Side-chain changes in a minibinder against a Ktedonobacter response regulator receiver protein

The starting design is a helical minibinder of 69 residues that lays its first and third helices against a response regulator receiver protein from Ktedonobacter. All structures and binding effects here, however plausible, are computed predictions rather than measurements.

Target: MPKRVLVVEDEADIQTAVRTLLENSDYEVTSAENGLVALELLEQGLQPDILLLDLMTPSMSGYSLLYELHRRGISNTFSTIVMSGDVLTKQQIDLFGIKGFISKPFDIDELQAMIASV

Starting design: SEEEEMRKIRIAIKVLLKPYAPKAIREALREVEEKGIKTVSDALKVIRKYMEKYAPERERRLREKYGLR

A model of the two together, with the target as the first chain:
């Protein structure tokens, strides 16, 4: 069964490029433009295996999404990988159970290797 | 559709090669058109080719952007 990836990214071209790359690698991809949409999808029963999260989204920052997932006790239901130009502290990584991160601008091979490792 | 597939290919070229060089994008778009590439799988081969060709320029840009030598 293909792994399911929820991509949270507000920039449409980046979202399209990531979806295109992952679907070409046989992942099932669902996209959300921000953390609020992502939470709505999860509440409606979406069960991703992987959350690929850009920390800087317009409606709800990636930090707010991570905190809300932690508060709801669902951070462990999927593997979270962060896409960001910013970095999380060691304490934040441990708190939110982050499995990896990818710098933007990202490399194709780095993204694919990280997604496959989790 | 072929139109949607080509839209995805062009966007992927622009996004994924942007950190390398502006001419990498132009060359990749031209090669895709010249070779009649219509699938994402084949387009990714073209993208990887130009990523490798322009890797030294990308490294230089990242060093300048982040204040590295």
């Amino acid at each position: 069964m293909p792994k399911r990836v929820l991509v949270v990214e507000d920039e449409a071209d980046i979202q399209t490029a990531v979806r295109t790359l992952l679907e070409n690698s046989d992942y099932e991809v669902t996209s959300a433009e921000n953390g609020l949409v992502a939470l709505e999808l999860l509440e409606q029963g979406l069960q991703p295996d992987i959350l690929l999260l850009d920390l800087m989204t317009p409606s709800m920052s990636g930090y707010s999404l991570l905190y809300e997932l932690h508060r709801r006790g669902i951070s462990n239901t999927f593997s979270t990988i962060v896409m960001s130009g910013d970095v999380l502290t060691k304490q934040q990584i441990d708190l939110f159970g982050i499995k990896g991160f990818i710098s933007k601008p990202f490399d194709i091979d780095e993204l694919q290797a990280m997604i496959a490792s989790v | 559709s072929e139109e949607e597939e080509m839209r995805k290919i062009r966007i992927a070229i622009k996004v994924l090669l942007k950190p390398y060089a502006p001419k990498a994008i132009r060359e990749a778009l031209r090669e895709v058109e010249e070779k009649g590439i219509k699938t994402v799988s084949d387009a990714l081969k073209v993208i990887r080719k130009y990523m490798e060709k322009y890797a030294p320029e990308r490294e230089r840009r990242l060093r300048e952007k982040y204040g590295l030598r």

On binder helix 1, Ile11 rests against target Asp13 and Thr16, Val15 against Asp13 and Ala17, and Leu16 against Phe106 and Ile108. Binder Pro19 meets the target loop at Pro105, and binder Tyr20 hydrogen-bonds to Asp107. From helix 3, Val40 and Leu44 cover target Thr20, Leu21 and Asn24, Met51 lies against Ile108, and Arg48 reaches Asp109 and Gln112. Each candidate adds binder substitutions to the best design so far.

1. R48Y replaces the arginine that forms a salt bridge with target Asp109 and a hydrogen bond with Gln112. The candidate comes out behind in the prediction. No reliable bound arrangement emerges, but a neutral tyrosine cannot supply the charge pairing, which is the likely cost.

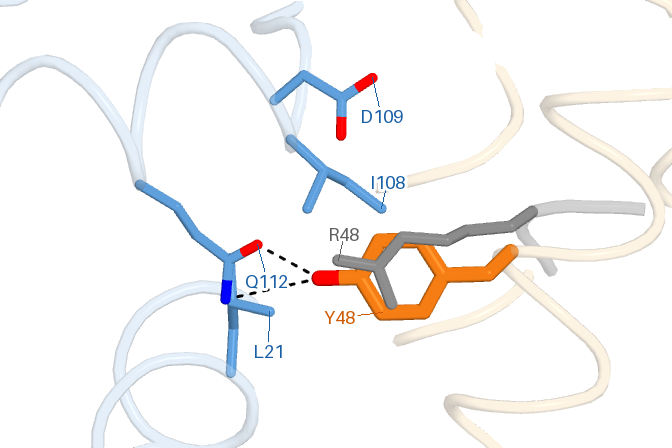
R48Y near target Ile108, Asp109 and Gln112, with the old side chain gray, the new one orange and target residues blue. Dashes in these pictures mark polar contacts in a single prediction; the text counts only contacts that most of the models share.

2. I11Y+L44E+L62V changes Ile11, against target Asp13 and Thr16, Leu44, against target Leu21 and Asn24, and Leu62, which has no lasting contact. The predicted effect is strongly negative, and the binder's placement is uncertain. A charge beside target Leu21 or a bulky ring at position 11 could spoil the fit, though their effects cannot be separated.

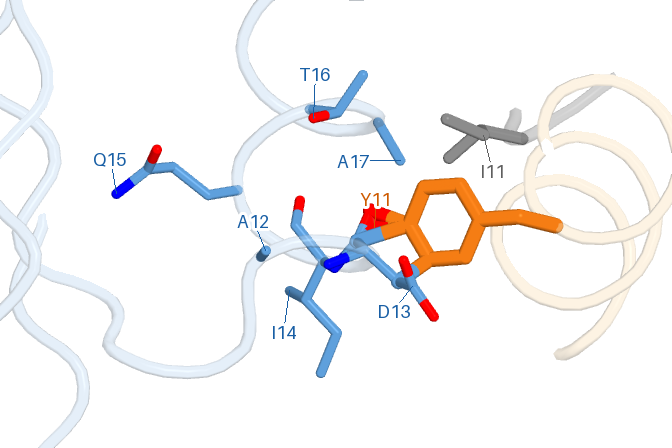
I11Y beside target Asp13, Thr16 and Ala17.

3. E52R reverses the charge of a helix 3 residue with no regular target partner. It comes out ahead in the prediction and is carried forward. Arg52 finds no partner either, so contacts do not explain the gain. A more positive binder may suit this acidic part of the target.

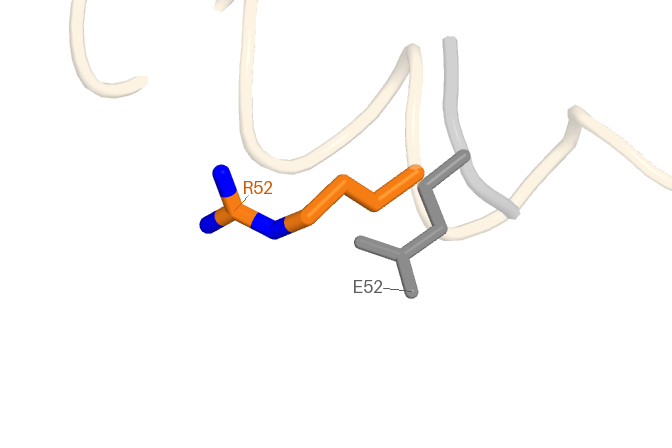
E52R, with no target residue close enough to draw.

4. L16A trims the leucine lying against target Phe106 and Ile108. The predicted effect is positive, and Ala16 joins Arg52 in the best design so far. The alanine only grazes Ile108. Perhaps leucine crowds this spot and a methyl group lets the helix settle more comfortably.

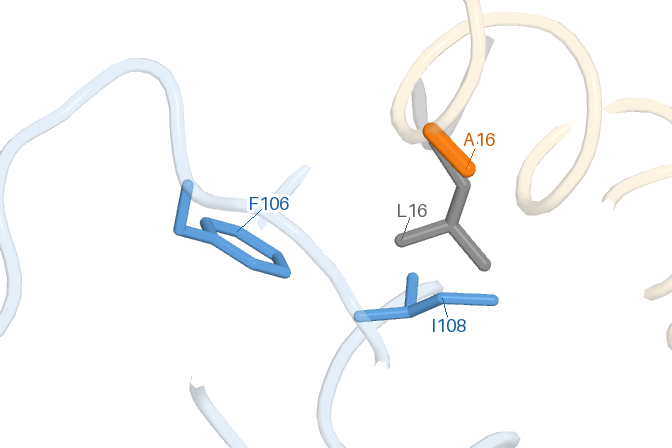
L16A beside target Phe106 and Ile108.

5. K14R+A55K+E64K alters three binder residues, none in sustained contact with the target. In the prediction, this combination falls behind. The replacements also stay out of contact, so the interface offers no explanation and this candidate singles out none of them.

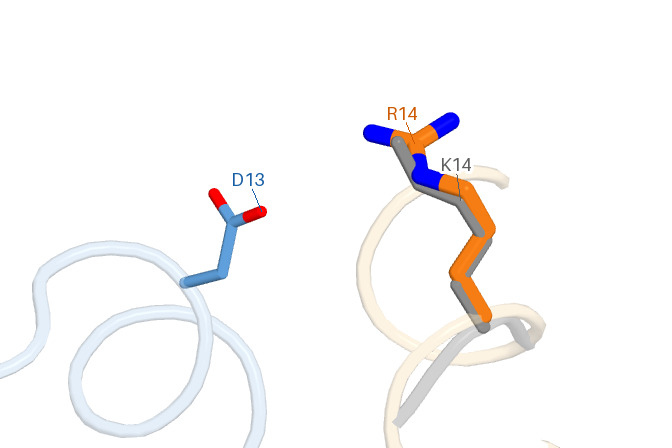
K14R near target Asp13.

6. R48I puts a branched hydrocarbon in place of the arginine bonded to target Asp109 and Gln112. The candidate lands far behind in the prediction, without a dependable docking position. Isoleucine, like tyrosine, lacks the positive charge, which suggests that pairing with Asp109 matters.

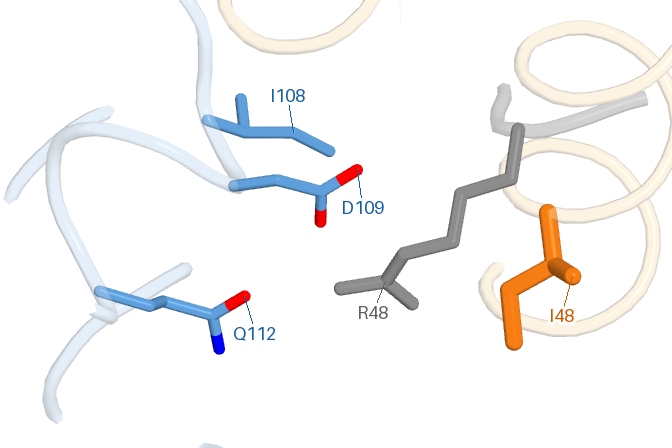
R48I laid onto the earlier design's pose, near target Ile108, Asp109 and Gln112.

7. R48H+R58K+L62Y changes that same arginine, along with Arg58, which brushes target Pro105, and the noncontacting Leu62. A large negative effect is predicted, and the complex is poorly defined. Histidine is short and mostly neutral, so a lost salt bridge would fit the other position 48 results, although the accompanying substitutions may contribute.

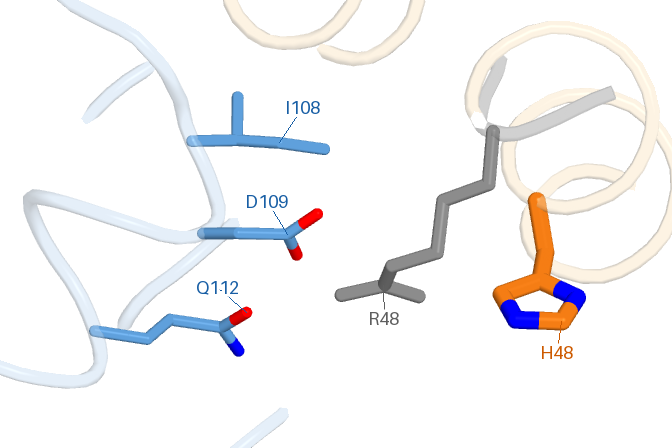
R48H overlaid on the earlier design's pose, with target Ile108, Asp109 and Gln112.

8. V40N swaps the valine resting on target Thr20 and Asn24 for a small amide. This one comes out far behind in the prediction, with no trustworthy contacts to inspect. Even polar target residues offer carbon surfaces for packing, and asparagine probably pays more to shed its water there than it recovers in hydrogen bonds.

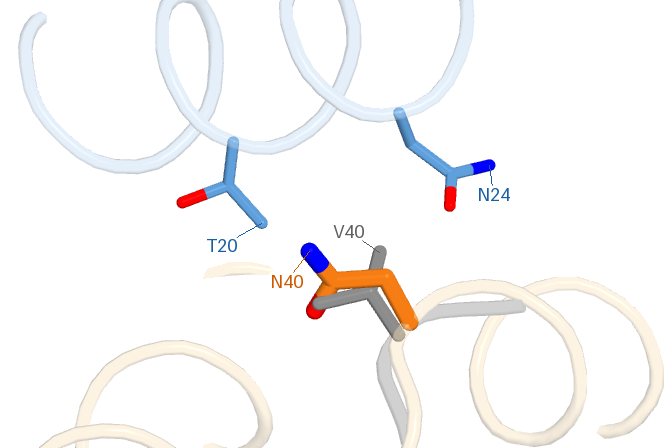
V40N placed on the earlier design's pose, beside target Thr20 and Asn24.

9. K8L replaces a helix 1 lysine that lies along target Thr20 in the best design so far. The predicted effect is sharply negative, leaving the binding mode unresolved. Lysine may offer its flexible carbon stem for packing while keeping a useful charge exposed, a combination leucine cannot reproduce.

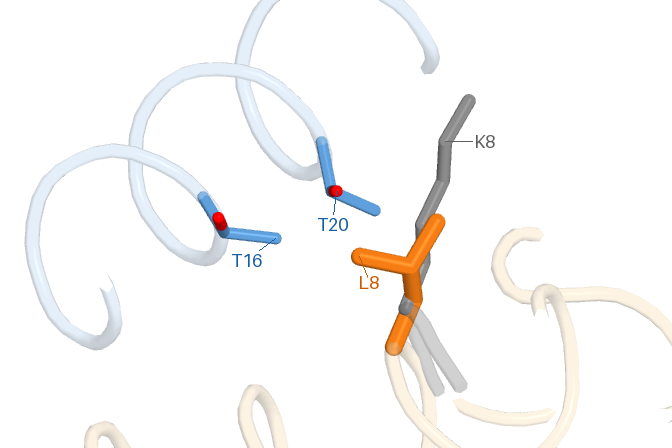
K8L near target Thr16 and Thr20.

10. A12L+D42E+A55K enlarges Ala12, which only skims target Ala17, and changes two helix 3 residues without stable contacts. The candidate comes out far ahead in the prediction, and all three substitutions are kept. Leu12 now sits firmly against Ala17, while Glu42 and Lys55 remain unengaged. Better hydrophobic filling at position 12 is a plausible reason, but no candidate tests it alone.

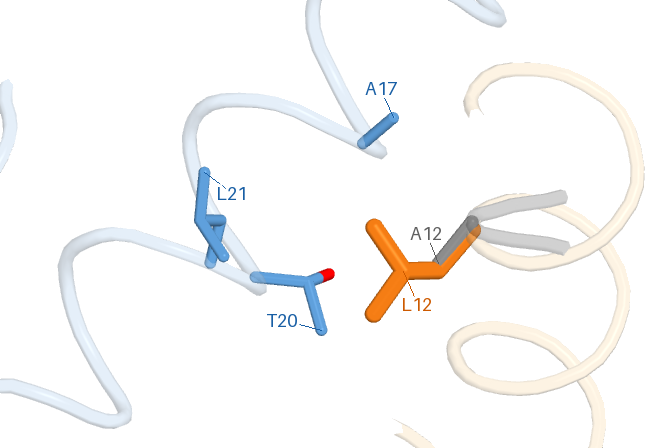
A12L beside target Ala17, Thr20 and Leu21.

11. I13L exchanges a helix 1 residue with no persistent target contact for its isomer. The prediction is essentially unchanged, and Ile13 stays. Leu13 also makes no contact, and although neighboring binder Leu12 picks up target Thr20, that brings no evident benefit.

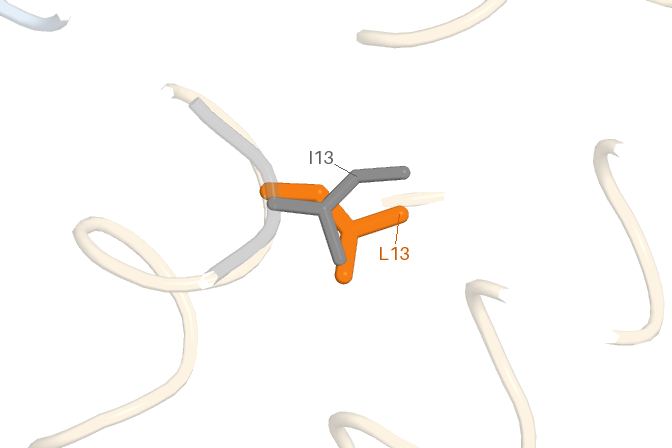
I13L, with no target residue near enough to show.

12. I47W installs a large ring where isoleucine lightly touches target Ile108. The predicted effect is negative. Trp47 presses against Ile108 and Asp109, and binder Leu44 also gains Ile108. However, binder Met51 loses Ile108, and two hydrogen bonds disappear, from binder Ser41 to target Asn24 and from binder Arg48 to target Gln112. The added bulk seems to displace interactions worth more than those it makes.

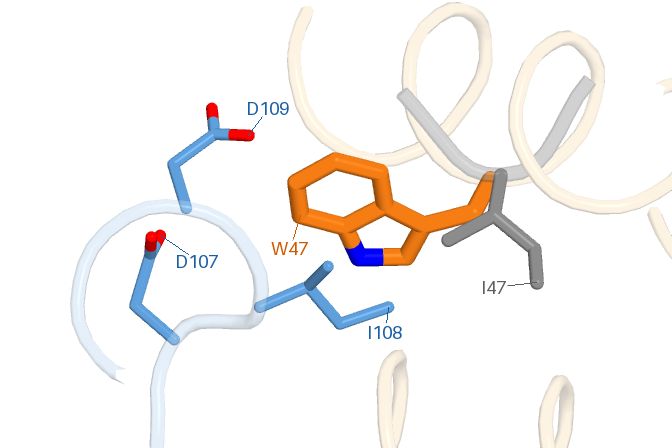
I47W beside target Asp107, Ile108 and Asp109.

13. S41K+M51T+R58Y changes the serine hydrogen-bonded to target Asn24, the methionine against Ile108 and the arginine just reaching Pro105. The prediction puts this candidate behind. Lys41, Thr51 and Tyr58 make only glancing contact with target Asn24, Asp107 and Pro105, respectively. Binder Ile47 and Arg48 now lean on Ile108, apparently without making up for the lost hydrogen bond and methionine packing.

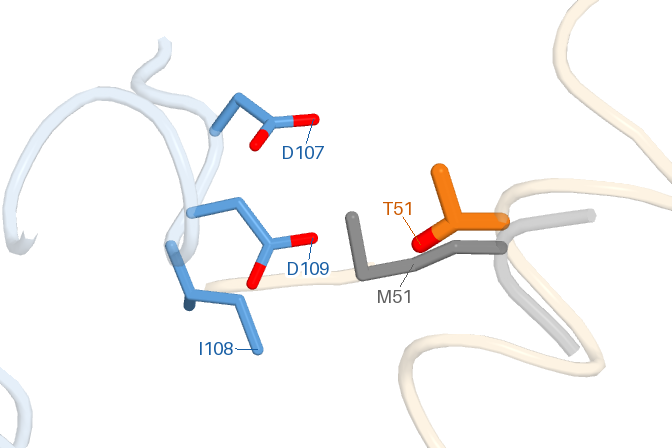
M51T near target Asp107, Ile108 and Asp109.

14. I11N+V15K+M51N makes three hydrophobic positions polar. Ile11 contacts target Asp13 and Thr16, Val15 by now contacts Asp13, Ile14, Ala17 and Phe106, and Met51 covers Ile108. The predicted effect is large and negative, with no convincing complex. Losing so much nonpolar surface probably outweighs any attraction between the new lysine and target Asp13.

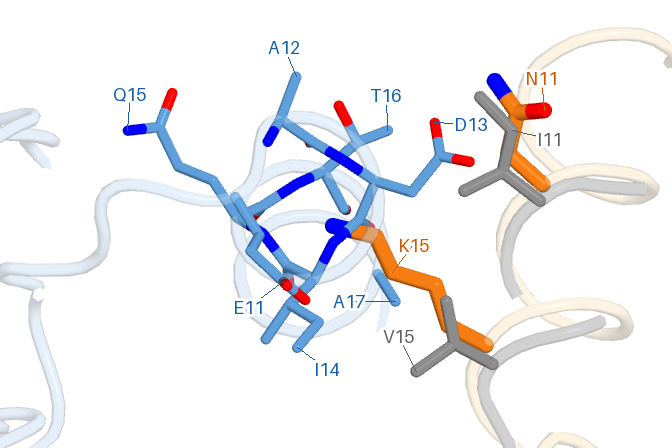
V15K and I11N laid onto the earlier design's pose, near target Asp13, Ile14, Thr16 and Ala17.

15. I11G+P19F+Y20R removes the side chain against target Asp13 and Thr16, replaces the proline against Pro105, and changes a tyrosine now only marginally touching Asp107. It comes out far behind in the prediction, and its placement is unreliable. Glycine gives up packing and may loosen the helix, while phenylalanine could crowd the target loop, but the individual contributions are unknown.

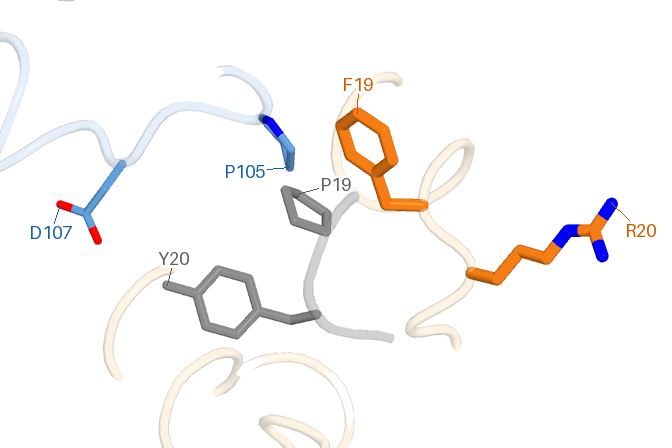
P19F and Y20R overlaid on the earlier design's pose, beside target Pro105 and Asp107.

16. L12R+V15L+M51F alters Leu12 on target Ala17, Val15 among target Asp13, Ile14, Ala17 and Phe106, and Met51 on target Ile108. The prediction is strongly negative and gives no settled arrangement. Arginine would bring charge onto a nonpolar patch, and the other two replacements may be too bulky despite staying hydrophobic. Any of them could be responsible.

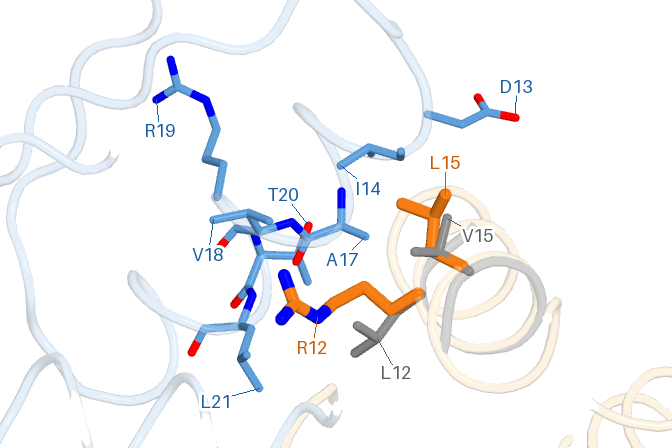
V15L and L12R placed on the earlier design's pose, near target Asp13, Ile14, Ala17 and Leu21.

17. P19A+K23E+E59R replaces the proline against target Pro105 and reverses two charges that have no steady target partner. The candidate comes out about level in the prediction and is not kept. Ala19 still meets Pro105, while Glu23 and Arg59 stay out of contact, suggesting that a small side chain is enough at position 19.

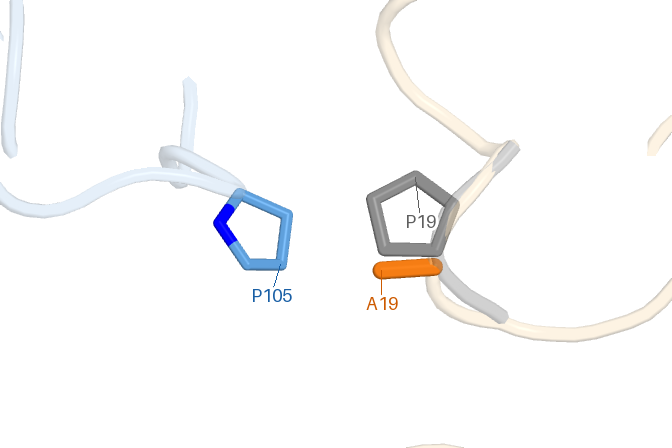
P19A beside target Pro105.

18. K14R, this time alone, changes a lysine without lasting target contact. The predicted effect is roughly neutral, so Lys14 remains. Arginine preserves the charge and gains no contact. The setback in candidate 5 therefore probably involves its other substitutions or their combination.

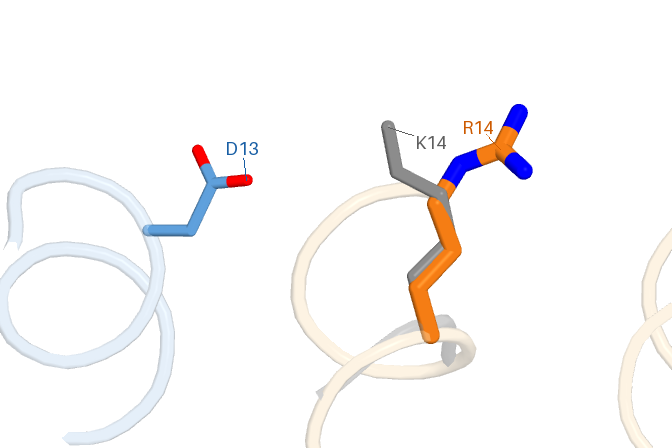
K14R with target Asp13 nearby.

19. R58V shortens the helix 3 arginine that brushes target Pro105. The prediction hardly moves, and the substitution is not carried forward. Val58 no longer reaches the target, which suggests that this peripheral contact contributes little.

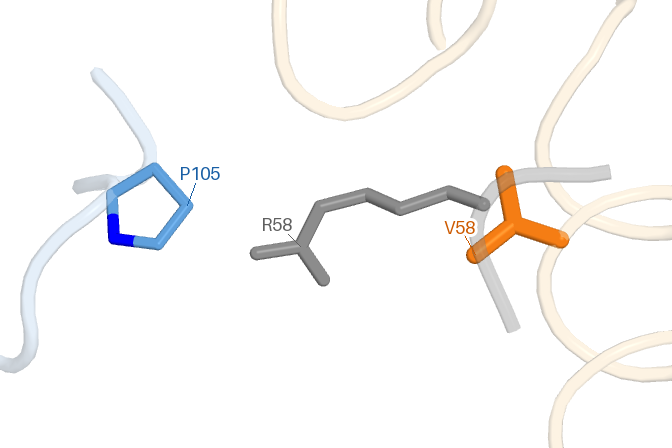
R58V near target Pro105.

The best design overall is candidate 10, carrying A12L+L16A+D42E+E52R+A55K. It comes out far ahead of the start in the prediction, with a confidently modelled interface.

Final design: SEEEEMRKIRILIKVALKPYAPKAIREALREVEEKGIKTVSEALKVIRKYMRKYKPERERRLREKYGLR

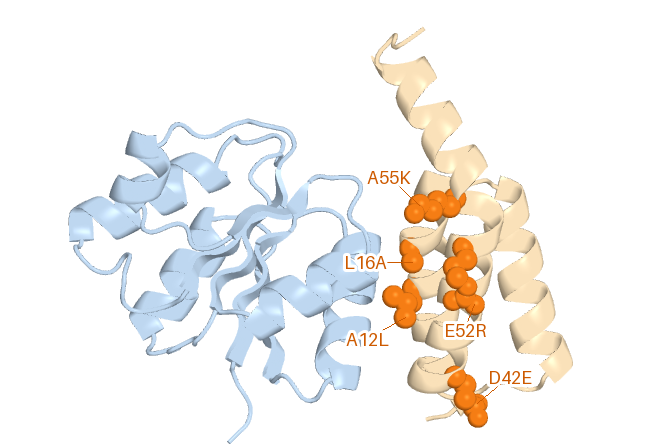
The final complex, with the target pale blue, the binder pale orange and side chains that differ from the start as orange spheres.

For this target, the predictions favor closely fitted nonpolar side chains on binder helix 1: Ile11 against target Asp13 and Thr16, Leu12 on Ala17, and Val15 among Asp13, Ile14, Ala17 and Phe106. Support for these three comes from contacts and combined substitutions. Binder position 16 does better with alanine than leucine beside target Ile108, and position 19 appears to accept proline or alanine against target Pro105.

On helix 3, they favor Val40, Leu44 and Met51 for packing against target Thr20, Leu21 and Ile108, respectively, with Ser41 hydrogen-bonding to Asn24 and the long, positive Arg48 engaging Asp109 and Gln112. Binder Lys8 and Arg52 are also preferred over the alternatives seen. The predictions argue against removing the charge at position 48, making the packing positions polar, or wedging in tryptophan at position 47.